# A two-helix minibinder against a Streptomyces acyl carrier protein

The surface covered by the binder was a largely helical patch on an acyl carrier protein from an unclassified Streptomyces, where exposed leucines and a tyrosine lay among serines and positively charged side chains. All structures and outcomes described here were predicted by computation, and experiments might show different effects on binding.

Target sequence, possibly one domain of the protein: MTVQEDQQVHPAQPAQTAVPVPPVQSVADVRVVEQQLCELFAEVLGLPDIDPQDSFFDLGGHSLLASRLVRSVSTRYGVKVPLRRFYEAPTAAAVAQHLHTA

Starting binder, 65 residues: NSKSKELMERLKQLIEEYKELKEWLKDLEEEGKENTEEYKRLKRIIKEWLKAIEKEYRALIRALQ

Folding the sequences together gives this model.
């Protein structure tokens, strides 16, 4: 009588191989929005490119320029970005996260 | 007139933002933070907004002439 390997009934792997990954549109929307915001930051600041974690104010932004940015974001995405929230976290990544959770 | 519509929208945005800044200032007052650098900076920012609102209003009046 042959002793069988006892592994066959324990798929310990995460269900990731079950193919329905998280909605790709939801994840892609956040990363797409983040890249779009990087482009908008760069345009408003007159820079060729910026990192999603770069501070708007460290890159040379000032208070009234922040007004122009926030208005552009609100118009493009239809979601209000309060100025206080922007001043507390003035990065493309933070704005993208706000738009995702609003 | 597209120039005057653009100026009106910028003015409207500045006024709404001014209201937000005043609410932020009020929140800091209620938290007892009037002697902080955050509060002093916010007051300077509010003065900048008032100047910008005045400038945009004057530009709008000129565009409507």

The binder's first helix ran past target Arg71, Ser67, Lys80, Leu83, Arg84 and Tyr87, while its second met Ser63, Leu64, Ser67 and Tyr87. Each new design was made from the best one so far, called the working design, and compared with it.

## Trp24 to Met

Against the working design, the Trp24 to Met variant was predicted to bind far more weakly. Trp24, in the binder's first helix, had rested against target Arg84 and Tyr87, and the variant could not be placed reliably on the target. A flexible methionine probably could not replace the broad indole face, which suits both arginine and aromatic neighbours.

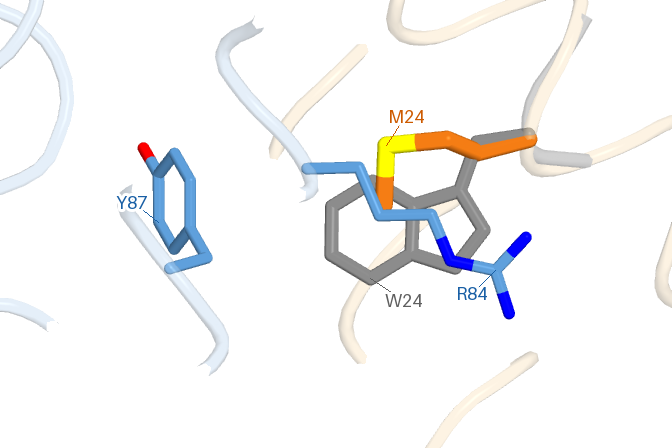
Trp24 to Met near target Arg84 and Tyr87, with the variant overlaid on the earlier pose, the old side chain gray, the new one orange and target residues blue. Throughout, dashed lines are the polar contacts of just the one model drawn; only those that persist from model to model count as bonds in the text.

## Glu20 to Leu

The predicted consequence of mutating Glu20 to Leu was greatly weakened binding. This first-helix glutamate had formed a salt bridge with target Lys80 and a hydrogen bond to the backbone of Leu83. Leucine can do neither, which may explain why no dependable binding mode emerged.

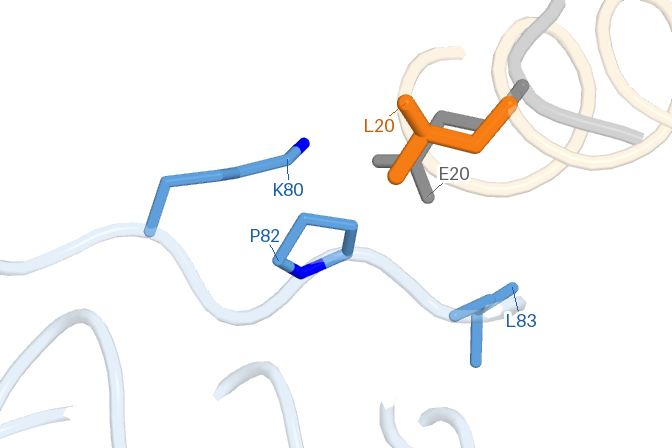
Glu20 to Leu, overlaid on the earlier pose, with target Lys80, Pro82 and Leu83.

## Leu28 to Trp

With Leu28 mutated to Trp, the target was predicted to be engaged less well than by the working design. Leu28, late in the first helix, had only grazed target Arg84. The variant's placement was uncertain, and so slight an original contact left the loss unexplained.

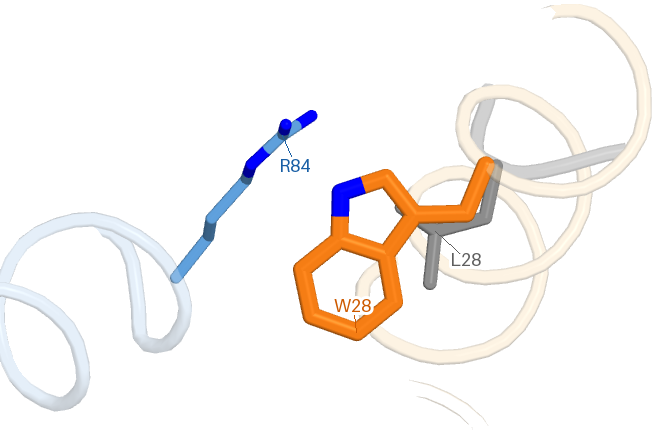
Leu28 to Trp beside target Arg84.

## Glu20 to Phe

The computed outcome for Glu20 to Phe, relative to the working design, was a large loss. Again the binder's position could not be established. Like leucine, phenylalanine has no carboxylate to offer target Lys80 or the Leu83 backbone, suggesting that hydrophobic bulk was no substitute for those polar bonds.

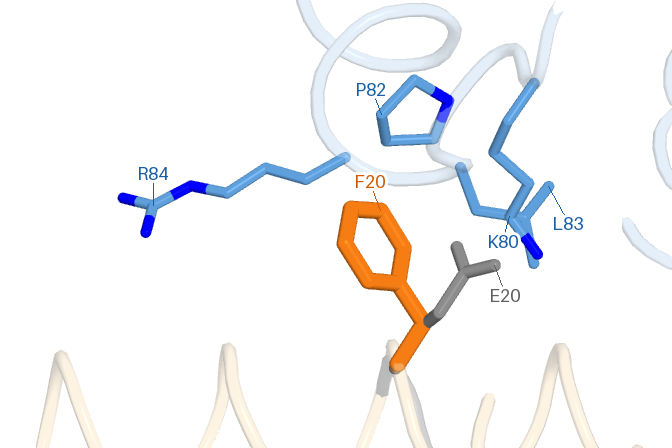
Glu20 to Phe, overlaid on the earlier pose, with target Lys80, Pro82, Leu83 and Arg84.

## Trp24 to Gln

The predicted affinity of the Trp24 to Gln variant sank far below that of the working design. No trustworthy complex was obtained. Since polar glutamine and nonpolar methionine both fared badly, target Arg84 and Tyr87 seemed to favor a large, flat ring at this position.

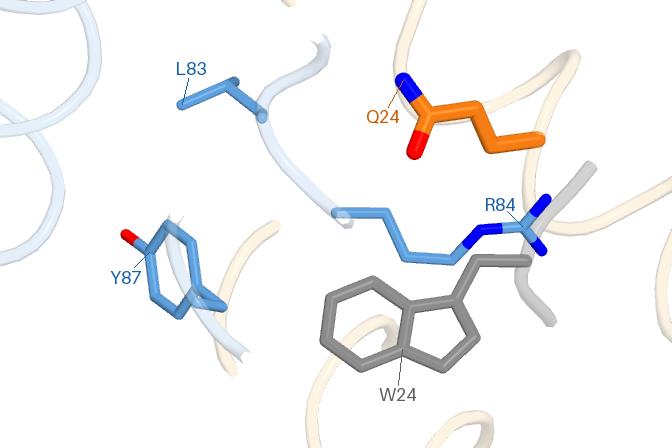
Trp24 to Gln with target Leu83, Arg84 and Tyr87.

## Met8 to Leu and Gln13 to Asn

When Met8 was mutated to Leu and Gln13 to Asn, predicted affinity rose, and this became the working design. Both positions lay in the first helix. Residue 8 had no persistent target contact before or after, while the shorter Asn13 still lay against target Arg71 but lacked the glutamine's hydrogen bond to it. These contacts did not account for the gain, and neither mutation could be credited alone.

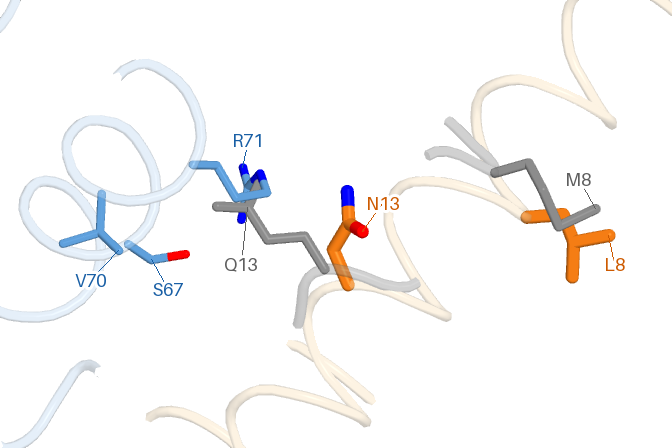
Gln13 to Asn and Met8 to Leu, with target Ser67, Val70 and Arg71.

## Leu21 to Glu

Compared with the working design, the Leu21 to Glu variant bound far more weakly in the prediction. Leu21, midway along the first helix, had packed against target Leu83, whereas the variant found no convincing orientation. Burying a charge against a leucine is costly, and was the likely cause.

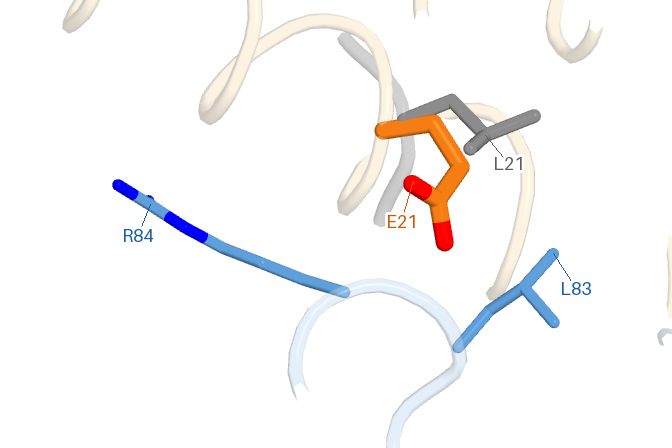
Leu21 to Glu with target Leu83 and Arg84.

## Trp49 to His

Mutating Trp49 to His strengthened predicted binding, and the mutation was carried forward. In the second helix, the tryptophan had spanned target Ser63, Leu64 and Ser67. Histidine kept the packing against Leu64, and binder Glu17 settled against Ser67. A smaller, more polar ring may have suited this serine-flanked spot better, despite covering less of it.

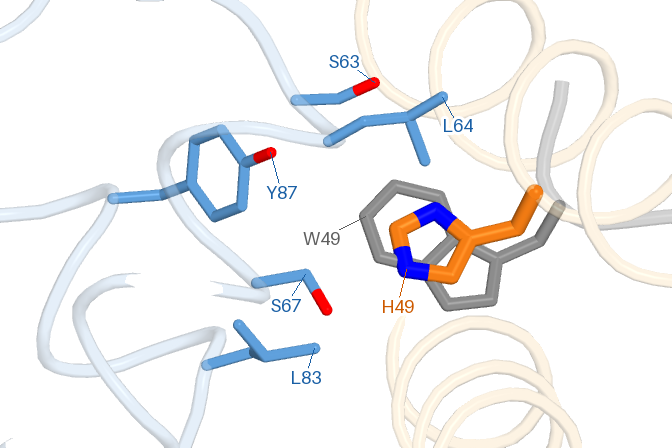
Trp49 to His with target Ser63, Leu64, Ser67, Leu83 and Tyr87.

## Leu14 to Ala

With Leu14 mutated to Ala, the modelled binder engaged the target about as well as the working design, which was retained. This first-helix leucine had only brushed target Ser67 and Arg71, and alanine made no lasting contact. Elsewhere, binder Glu20 gained packing against Leu83 and Glu38 a salt bridge with Arg84, while Glu17 lost its hydrogen bond to Ser67. The leucine apparently contributed little.

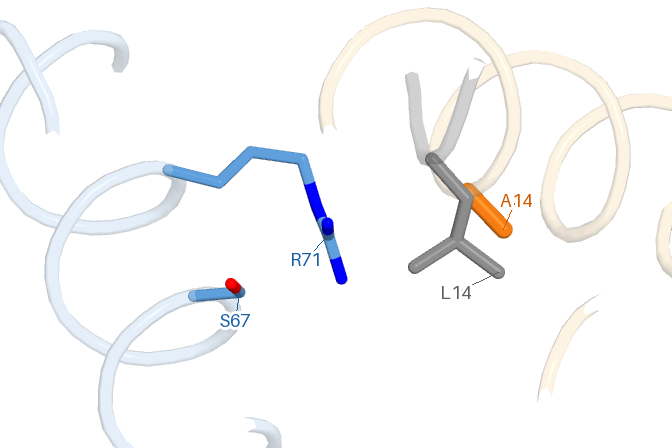
Leu14 to Ala with target Ser67 and Arg71.

## Leu14 to Trp

For Leu14 to Trp, the predicted outcome against the working design was a large loss. Tryptophan reached well beyond the leucine's light contacts, pressing on target Leu64, Ser67 and Arg71. Binder His49 gained a hydrogen bond to Ser67, but both it and Ala52 lost their packing against Leu64. The bulky ring probably displaced the second helix from that leucine.

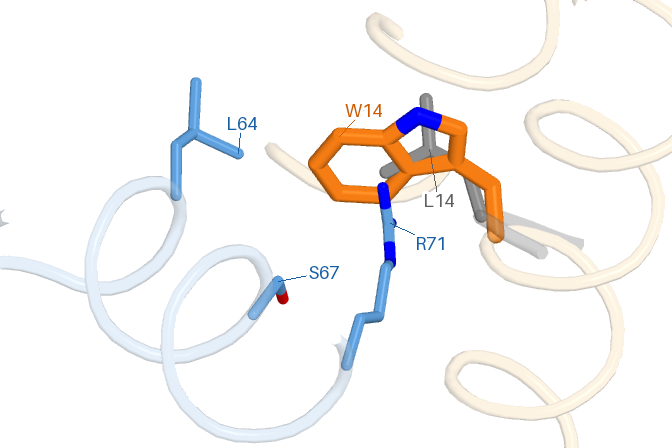
Leu14 to Trp with target Leu64, Ser67 and Arg71.

## Glu48 to Met

The Glu48 to Met variant's computed affinity fell below the working design's. From the second helix, Glu48 had hydrogen-bonded to target Ser63, whereas methionine merely skimmed Ser63 and Leu64. A good acceptor for the serine hydroxyl had evidently been traded for very little packing.

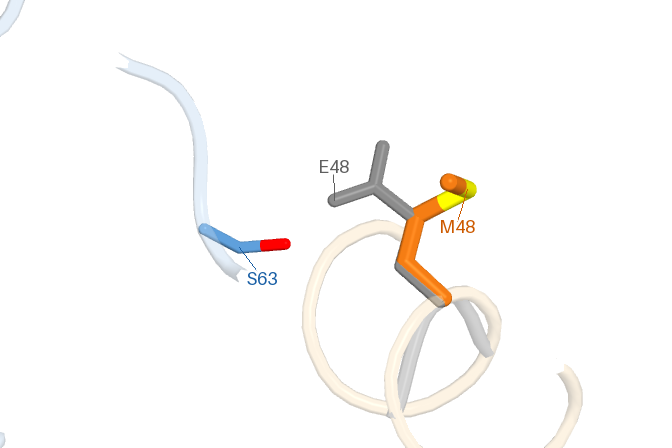
Glu48 to Met beside target Ser63.

## Leu14 to Met

When Leu14 was mutated to Met, modelled affinity fell sharply. In place of the faint contacts with target Ser67 and Arg71, methionine packed against Leu64. Along the binder's second helix, Arg41 lost its packing with Tyr87, Ile45 with Ser63, and His49 with Leu64. As with tryptophan, reaching Leu64 from position 14 seemed to come at that helix's expense.

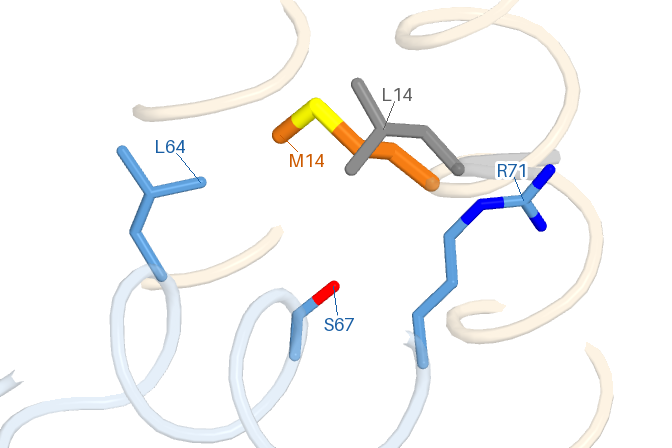
Leu14 to Met with target Leu64, Ser67 and Arg71.

## Leu28 to Ile

Set against the working design, the Leu28 to Ile variant was predicted to bind more weakly. The marginal contact with target Arg84 disappeared, which hardly explained the result. Since tryptophan had also been unfavorable, leucine may have helped support the binder's own helical structure.

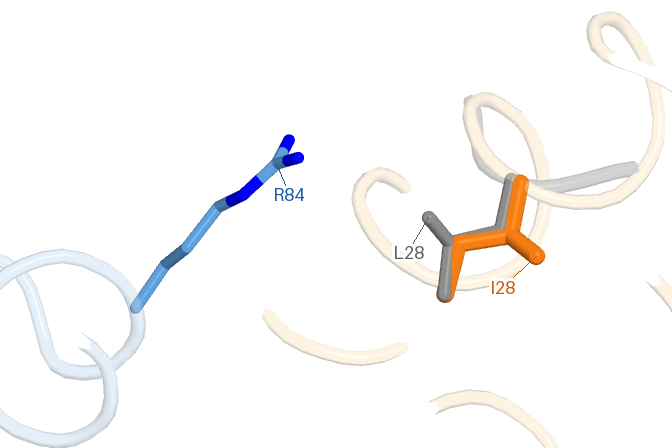
Leu28 to Ile beside target Arg84.

## Arg41 to Ile

The modelled consequence of mutating Arg41 to Ile was weakened binding. Arg41, in the second helix, had lain against target Tyr87, but isoleucine kept no consistent contact. The shorter, branched side chain presumably lacked the reach to cover the ring.

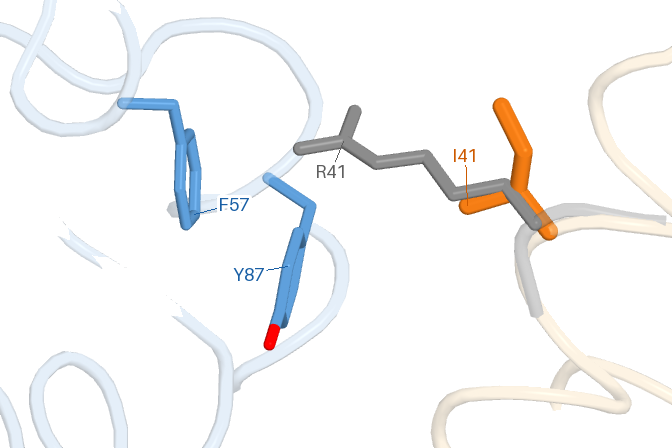
Arg41 to Ile with target Phe57 and Tyr87.

## Leu21 to Phe

With Leu21 mutated to Phe, the target was predicted to be engaged better, and the variant became the working design. Phenylalanine preserved the packing against target Leu83 and extended it to Tyr87. Binder Glu20 also packed against Leu83, His49 hydrogen-bonded to Ser67 while Glu17 ceased to, and Glu38 exchanged its proximity to the like-charged target Glu88 for a salt bridge with Arg84. Several of these shifts had accompanied Leu14 to Ala without benefit, so fuller coverage of the hydrophobic patch was the likelier explanation.

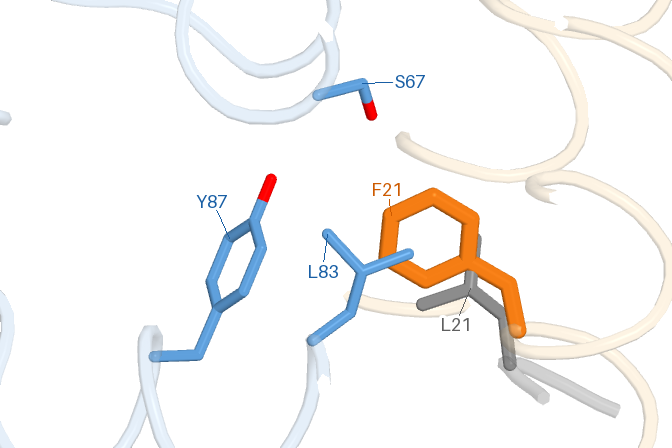
Leu21 to Phe with target Ser67, Leu83 and Tyr87.

## Ile45 to Tyr and His49 to Trp

The predicted outcome of mutating Ile45 to Tyr together with His49 to Trp was a large loss relative to the working design. In the second helix, Tyr45 touched target Ser63 and Tyr87 as isoleucine had. Trp49 covered Ser63, Leu64 and Ser67 but lacked the histidine's hydrogen bond to Ser67, which binder Glu17 now made. Binder Phe21 and Arg41 both lost their packing with Tyr87, and Glu38 its salt bridge with Arg84. The two larger rings may have crowded the interface, although their separate effects could not be distinguished.

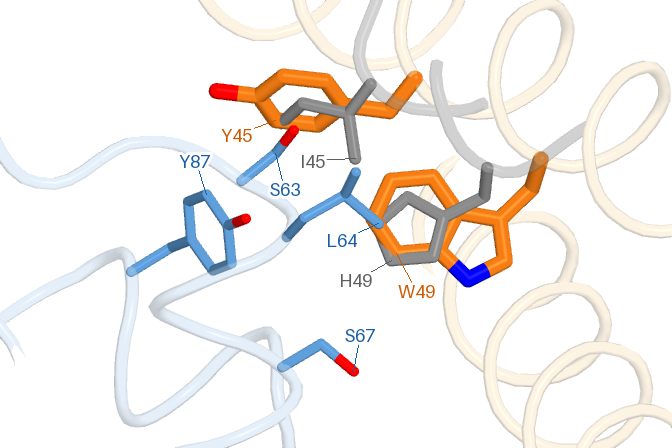
Ile45 to Tyr and His49 to Trp with target Ser63, Leu64, Ser67 and Tyr87.

## The final design and the target's preferences

The best design overall carried Met8 to Leu, Gln13 to Asn, Leu21 to Phe and Trp49 to His. It was predicted to bind far better than the starting binder, with a confidently modelled interface.

Final sequence: NSKSKELLERLKNLIEEYKEFKEWLKDLEEEGKENTEEYKRLKRIIKEHLKAIEKEYRALIRALQ

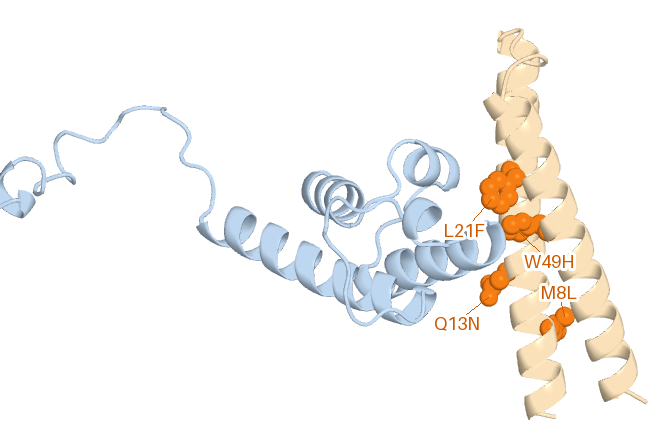
The final complex, with the target pale blue, the binder pale orange and side chains that differ from the start as orange spheres.

The predictions favored aromatic coverage of target Leu83, Tyr87 and Arg84 by binder Phe21 and Trp24, with the long Arg41 also reaching Tyr87. Around this core they favored a carboxylate at position 20 for Lys80 and the Leu83 backbone, a hydrogen-bond acceptor at 48 for Ser63, and a compact polar ring at 49 for Ser63, Leu64 and Ser67. Binder Glu17 paired with target Arg71, and binder Asp27 and Glu38 with target Arg84, although these salt bridges were never tested directly.

The changes the predictions disfavored were a negative charge at binder position 21, loss of the ring at 24, hydrophobic replacements at 20 or 48, and enlargement of 45 and 49 together. Position 28 did best as leucine, and position 14 as leucine or alanine, leaving target Leu64 to the second helix.